The target is a DUF1934 domain-containing protein from Negativicoccus succinicivorans: MKAVIITVNTLQRDENGQEESIELTTKGTYEKQGDVQILCYDESSLTGLTGTRTTLKLFPHSLVLMRDGKITQQQEFLPGTSQKSLYETPFGNVTLTMYTHELTHTLTNGEGEIELRYDVALEGVHANYNELIIRSREDGTN

The starting binder is a 113-residue nanobody: EVQLVESGGGVVQPGGSLRLSCVASRIDYRLPGVAWYRQTPGNQRDWLATIFGFGITLYADSVKGRFTVSRDNAKNTVYLQMNSLRPEDTALYYCRDVSEDYWGQGTLVTVSS

Predicted structure:
């Protein structure tokens, strides 16, 4: 398990064309289990997910995002497909459907980036388009 | 210290509409998401609707189809659009930050003929 600095950039566009972007930089961990590369970090109030830990499992051709804590979710991103997840919150649950347009990655030994483009529907109604860029680098403070 | 500020309450006839607003007291505090509640005298606050970052929304059954929560990122403002209002919707309406325990002082909505 290697200490890393993770930068998560998100761009979201709603149905009216309004855009929002957020950048989170945080300490996290990297490990590799077989062909699966795993990044793990804590969310913050910046994303609205304080008390939630996010785990990204990067497979050669897909990405699984897991959230645990105040928010519970497991979401697969497989290019060209729609995948459902249950988004569990203290206020109740909502079914999300994510259509993945593109997943590319250059992550090796904890350094590199993951790029993801997808659409989200809530309970079957389209809500927004998303671009996600995750960068990881070795924690230079070790 | 951050506090939330509700506005847009008032008196409206049954069947009418109101839009409530929620903003942070600090101009530099980005609202990560907002939960709306209402309270009648002598009762606990009832959860109504929540909007998380990136547009994920949830609604209590009692208001689903009549109330809509939305966000204007340019104004850092969350709205609660209330349609088809009924006398039982008369209450003090509060917004709350979804991540922190920041609340507003409330805005009064009265639905009366």
């Amino acid at each position: 398990m290697k200490a890393v600095i993770i930068t998560v950039n998100t761009l979201q566009r709603d149905e009216n064309g309004q855009e929002e972007s957020i950048e989170l930089t945080t300490k996290g961990t990297y490990e590799k289990q077989g062909d699966v590369q795993i990044l793990c970090y804590d969310e913050s109030s910046l994303t609205g997910l304080t008390g939630t830990r996010t785990t990204l499992k990067l497979f050669p051709h897909s990405l699984v995002l897991m959230r645990d804590g105040k928010i519970t979710q497991q979401q697969e991103f497989l290019p060209g497909t729609s995948q459902k997840s249950l988004y569990e919150t203290p206020f109740g649950n909502v079914t999300l459907t994510m259509y993945t347009h593109e997943l590319t990655h250059t992550l090796t030994n904890g350094e590199g980036e993951i790029e993801l483009r997808y659409d989200v529907a809530l309970e079957g109604v389209h809500a927004n388009y998303n671009e996600l860029i995750i960068r990881s680098r070795e924690d230079g403070t070790n | 210290e951050v506090q939330l500020v509700e506005s847009g309450g008032g008196v409206v006839q049954p069947g009418g509409s109101l839009r409530l607003s929620c903003v942070a007291s600090r101009i530099d505090y980005r609202l990560p998401g907002v939960a709306w509640y209402r309270q009648t005298p002598g009762n606990q606050r009832d959860w109504l609707a929540t909007i998380f970052g990136f547009g994920i929304t949830l609604y209590a059954d009692s208001v689903k189809g009549r109330f809509t929560v939305s966000r204007d990122n340019a104004k850092n403002t969350v709205y609660l659009q209330m349609n088809s209002l009924r006398p039982e919707d008369t209450a003090l309406y509060y917004c709350r930050d979804v991540s922190e325990d920041y609340w507003g002082q409330g805005t009064l909505v009265t639905v009366s003929s």

The site combines target strands bearing hydrophobic side chains, such as I22, Y87 and V94, with a loop spanning S44 to T50 and another carrying F91. Binder residues A35, W47, T50, F52 and V98 initially gather around target F91.

Numbering is sequential along each chain, and residues belong to the binder unless marked as the target's. Each variant is built on, and compared with, the best design so far, called the template. All structures and binding effects are computed rather than measured, and may be mistaken.

## Variant 1

The R30K/T57S variant is predicted to lose affinity. R30 forms a salt bridge with target E20 and lies against target I22, whereas lysine keeps the charge but only grazes that glutamate. T57 has little contact to lose, so the missing bridge is the likelier cause.

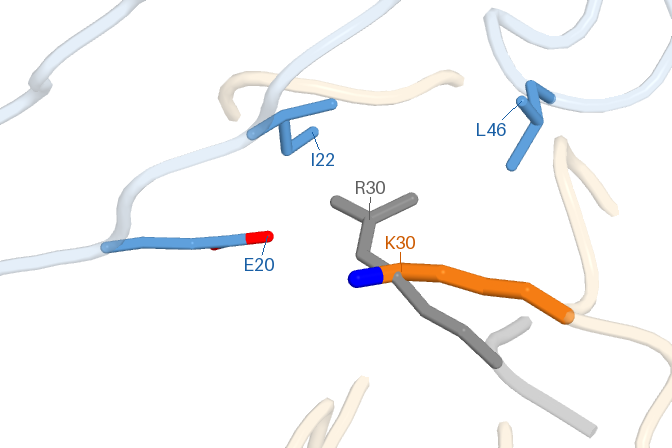
R30K beside target E20, I22 and L46, with the old side chain gray, the new one orange and target residues blue. In every panel, a dashed line is a polar contact in that particular model; a bond that most other predictions lack is treated as absent in the text.

## Variant 2

The binder bearing T50N/L58V falls far short of the template in predicted binding. Both new side chains touch target F91, but A35 loses that contact and position 58 leaves target N93. The more polar asparagine may be a poor neighbour for the aromatic ring.

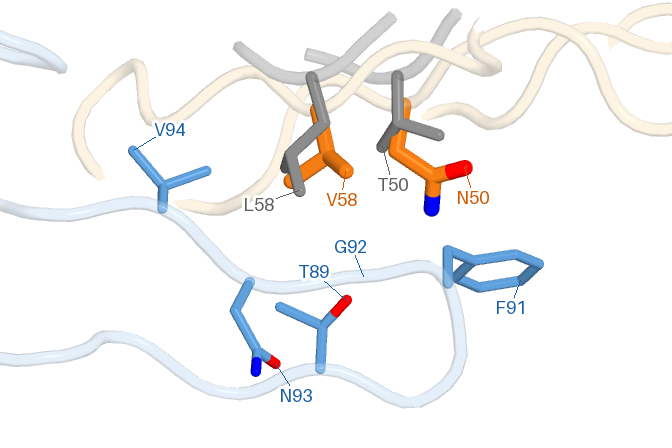
T50N/L58V with target F91, G92 and N93.

## Variant 3

T50H/V98A is expected to weaken the complex greatly. Both original residues rest against target F91, and the variant cannot be placed reliably. Histidine may crowd the ring while alanine leaves a gap.

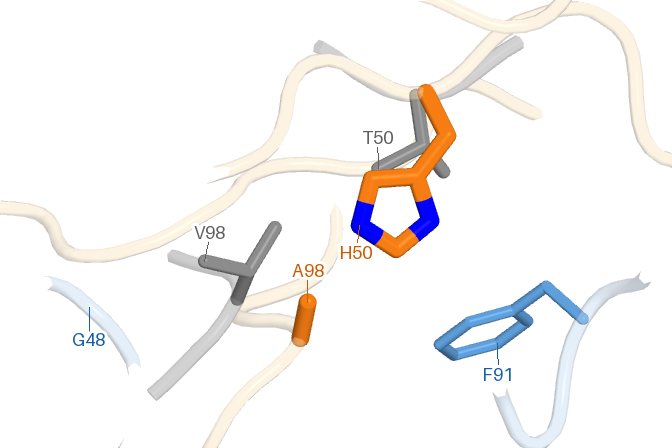
T50H/V98A with target G48 and F91.

## Variant 4

In the calculations, F52T/F54L weakens binding severely. In the template, F52 meets target I71, T89 and F91, and F54 meets target T10, Q12 and I22. No dependable arrangement emerges for the variant, perhaps because smaller side chains cannot cover these surfaces.

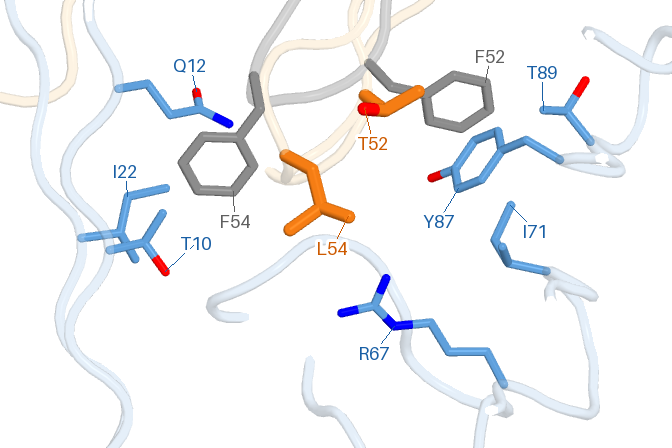
F52T/F54L with target Q12, I22, I71 and T89.

## Variant 5

The F54Y/I56L variant's predicted affinity drops sharply. Residue 54 trades target I22 for target T47 and L49 and loses its backbone hydrogen bond to target N128. L56 adds target V94 and L122, while L58 slips off target G92 and N93. These mixed changes do not identify a cause.

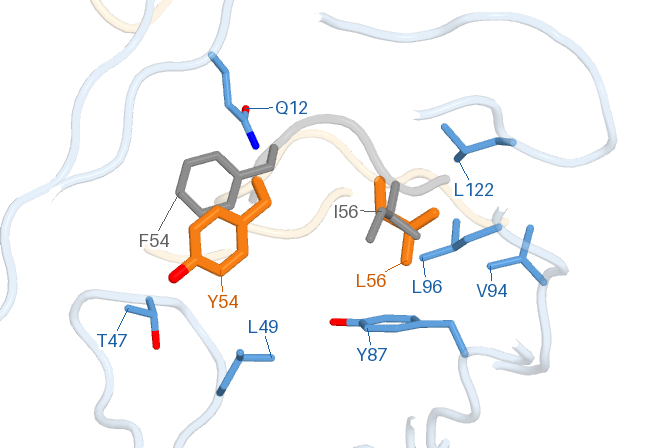
F54Y/I56L with target T47, L49, Y87 and V94.

## Variant 6

With R30Y/R96I present, the binder's hold is expected to loosen. Tyrosine lies against target I22 and L46 but, being uncharged, cannot replace the salt bridge to target E20. Position 96 also loses a marginal contact with target F91.

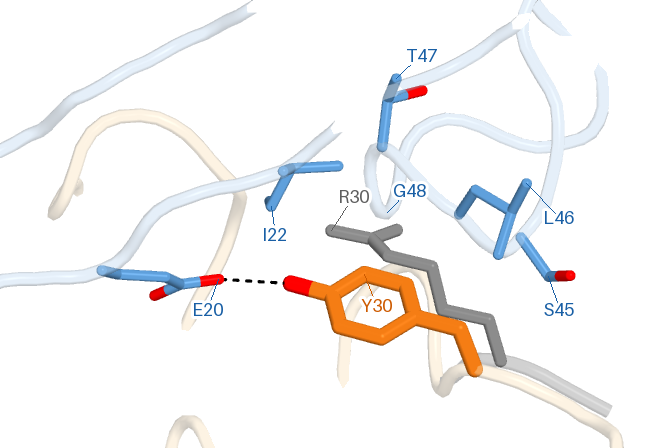
R30Y near target E20, I22 and L46, with the old binder superimposed on the new pose.

## Variant 7

The R30Y/L58I variant is predicted to lose much of its affinity. Its placement is uncertain, but it again lacks the charge that pairs with target E20. Isoleucine, branching closer to the backbone than leucine, may also fit poorly against target G92 and N93.

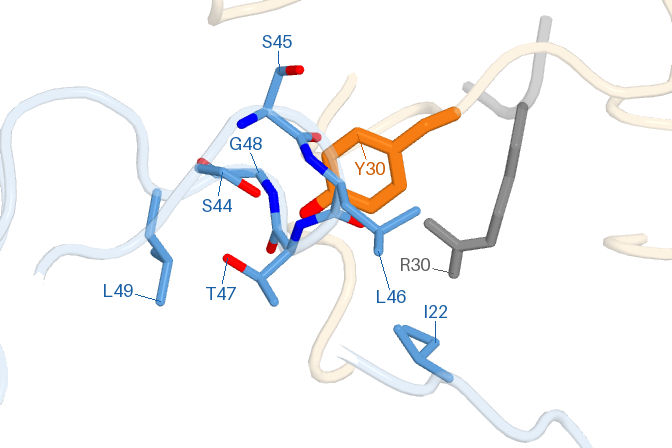
R30Y near target I22 and L46, with the variant superimposed on the template's pose.

## Variant 8

The binder bearing L58F/S99G is predicted to underperform the template. F58 retains leucine's partners and adds target F91, but glycine gives up serine's contact with target S45 and its hydrogen bond to the backbone of target G48. Losing this polar anchor may outweigh the added contact.

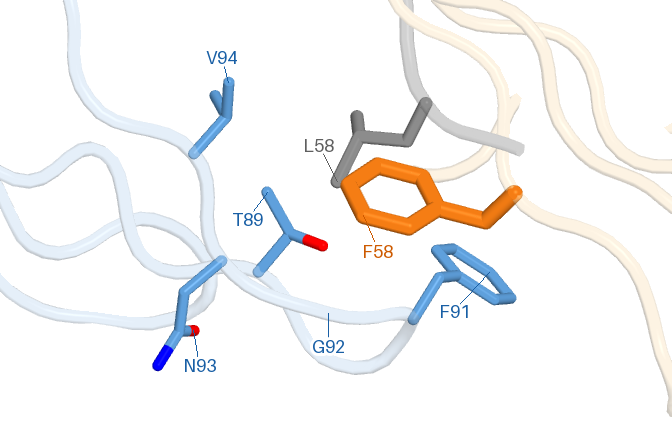
L58F with target F91, G92 and N93.

## Variant 9

R30I/E100S is expected to weaken the complex substantially, and no trustworthy bound structure results. E100 only brushes target S45 and T50 in the template, so suspicion falls again on removing the salt bridge to target E20.

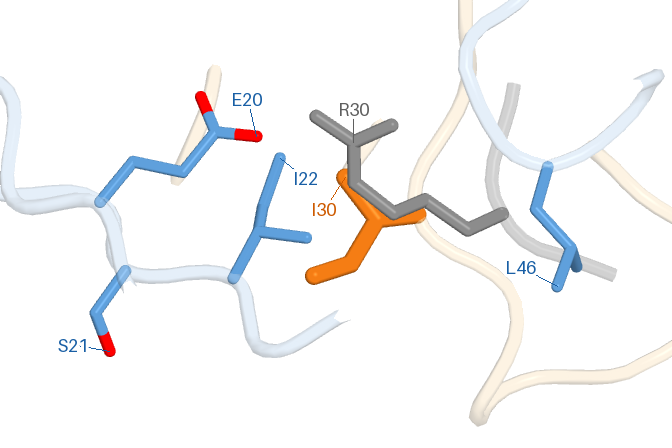
R30I with target E20, S21 and I22.

## Variant 10

G55N/L58G is computed to weaken binding greatly, leaving the binder's position unresolved. G55 makes only glancing contacts, whereas L58 covers target G92 and N93. Removing the leucine side chain plausibly leaves that turn unsupported.

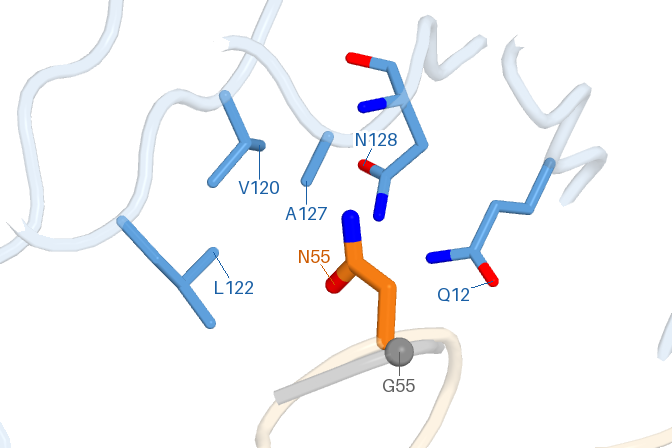
G55N near target Q12, L122 and N128, with the variant superimposed on the template's pose.

## Variant 11

The L58F/S99R variant's modelled affinity decreases steeply, and its contacts cannot be assigned with confidence. L58F costs less when paired with S99G, suggesting that bulky arginine is harder than glycine to accommodate beside target S45 and G48.

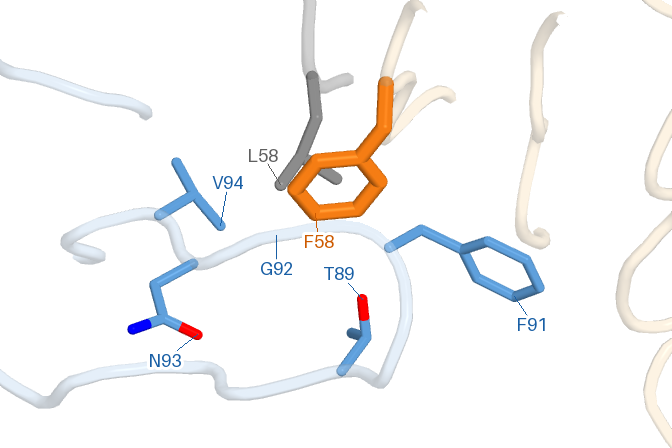
L58F with target T89, F91 and V94.

## Variant 12

With P32L/F54Y present, the binder's hold is predicted to tighten. Leucine keeps proline's contact with target G48 and adds target T47. Y54 leaves target I22, reaches target T47, L49 and R67, and hydrogen-bonds to target E43, which phenylalanine's side chain cannot do. The gain comes even though R30 loses its salt bridge.

F54Y fares badly alongside I56L, so its value may depend on context, or P32L may supply the benefit. Both substitutions enter the template.

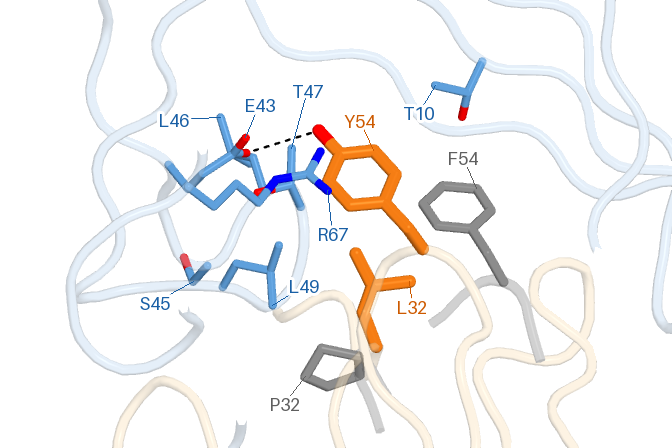
P32L/F54Y with target E43, T47, L49 and R67.

## Variant 13

The G33F/G55N variant is predicted to gain affinity. Where glycine scarcely reaches target G48, phenylalanine spans target L49, I71 and F91, taking over some contacts from F52. The bridge from R30 to target E20 also returns. N55 has no persistent partner, so filling the hydrophobic space between the target loops is the likelier explanation. This variant becomes the template.

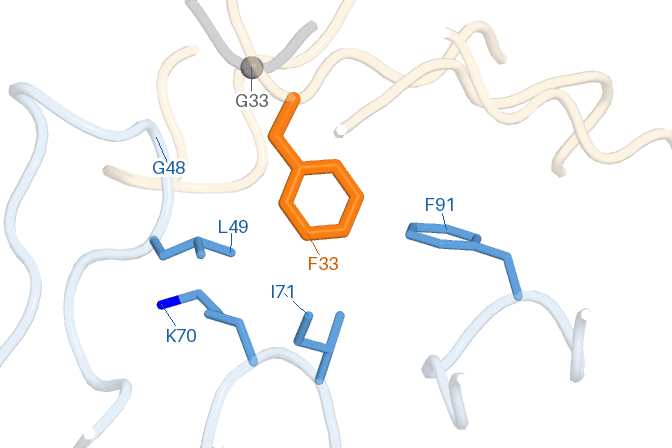
G33F with target L49, I71 and F91.

## Variant 14

The binder bearing L32P/F33N performs far below the template in the predictions. Proline loses leucine's contact with target I22. Asparagine hydrogen-bonds to the backbone of target G48 but abandons target L49, I71 and F91. The polar bond apparently cannot repay the loss of buried nonpolar surface.

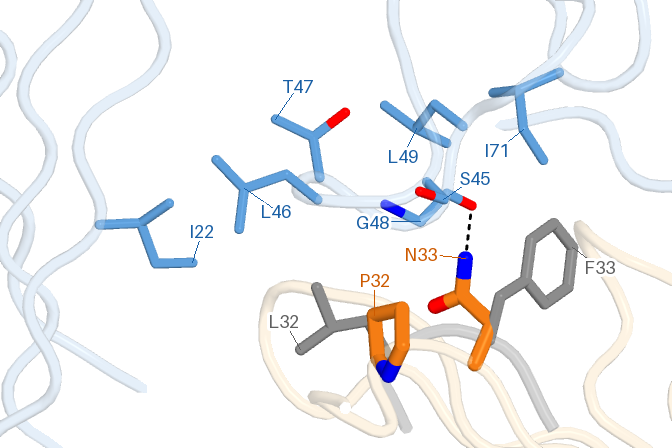
L32P/F33N with target I22, G48, L49 and I71.

## Variant 15

Y54H/S99I is expected to weaken the complex severely. In the current template, Y54 has moved onto target L96, M98, Y118, V120 and N130, and S99 hydrogen-bonds to target T50 and K70. The variant has no reliable geometry, but histidine offers less hydrophobic surface and isoleucine lacks serine's hydroxyl, so either could be responsible.

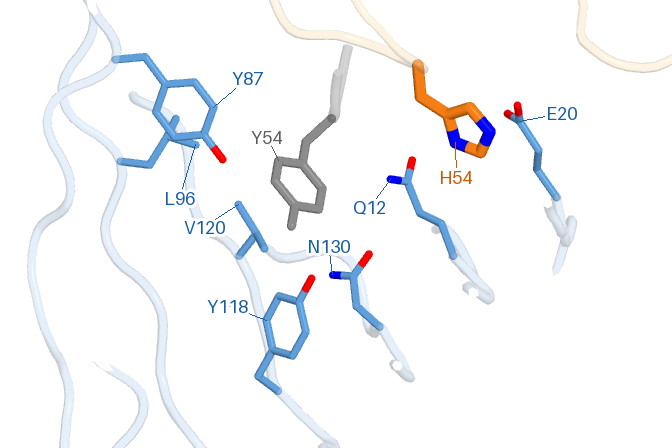
Y54H near target L96, Y118 and V120, with the variant superimposed on the template's pose.

## Variant 16

In the calculations, Y29K/S99T weakens binding greatly and gives no convincing complex. Lysine replaces a ring that rests on target S45. Threonine preserves the hydroxyl at position 99, although its extra methyl group may crowd the target loop around G48 and T50.

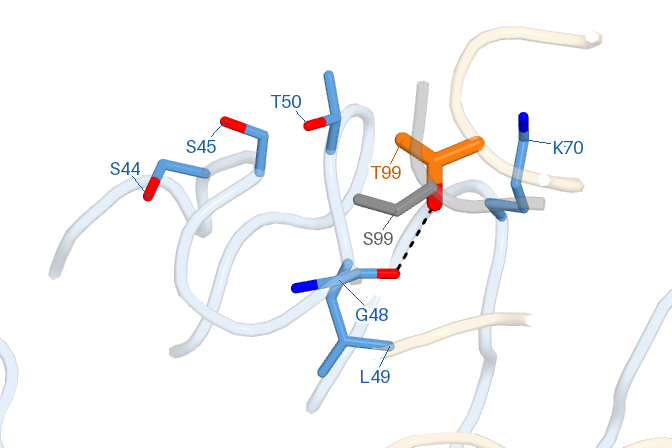
S99T with target G48, T50 and K70.

## Variant 17

The F52L/I56M variant's predicted affinity increases. L52 keeps target Y87 but releases target T89, and M56 keeps target Y87, V94 and L122 but releases target L96. Y54 gains a backbone hydrogen bond to target N128. With F33 now covering target I71 and F91, a smaller residue at 52 and a flexible methionine may let CDR2 settle more comfortably. Both substitutions are retained.

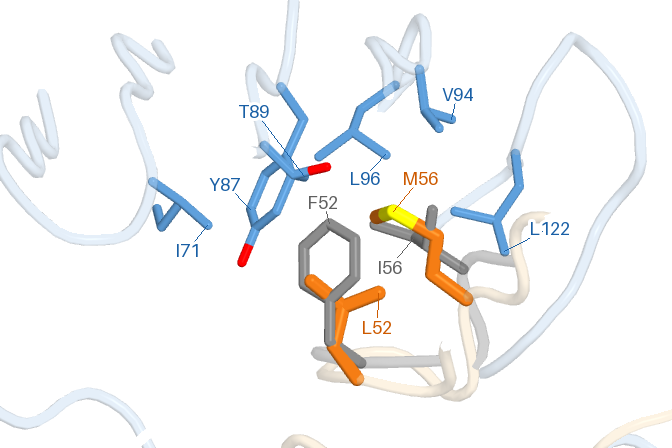
F52L/I56M with target Y87, V94 and L122.

## The final design and its interface

Variant 17 is the best design overall. It carries P32L/G33F/F52L/F54Y/G55N/I56M and is predicted to bind far better than the starting nanobody.

Its sequence is: EVQLVESGGGVVQPGGSLRLSCVASRIDYRLLFVAWYRQTPGNQRDWLATILGYNMTLYADSVKGRFTVSRDNAKNTVYLQMNSLRPEDTALYYCRDVSEDYWGQGTLVTVSS

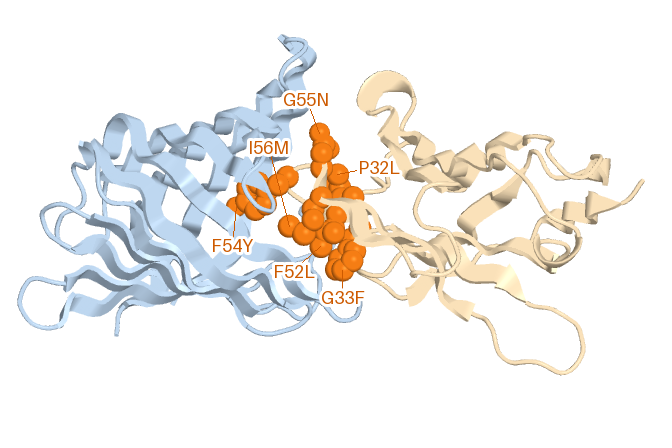
The final complex, with the target pale blue, the binder pale orange and side chains that differ from the start as orange spheres.

The predictions favor a largely hydrophobic enclosure for target F91, built from F33, A35, W47, T50, L58 and V98. Within CDR1, they favor leucine at 32 against target I22, T47 and G48, and an aromatic ring at 33 that also reaches target L49 and I71. On the target strands, the preferred combination is a large aromatic at 54, against target L96, M98 and V120, with flexible nonpolar side chains at 52 and 56 around target Y87.

At the polar margins, the predictions favor arginine at 30, paired with target E20, and a small serine at 99, hydrogen-bonded to the target loop at L49 and T50. They disfavor variants that replace either residue, put asparagine or histidine at binder position 50, exchange L58, or shrink the ring at 33 or 54. Because every variant changes two positions together, these preferences for individual residues remain inferences.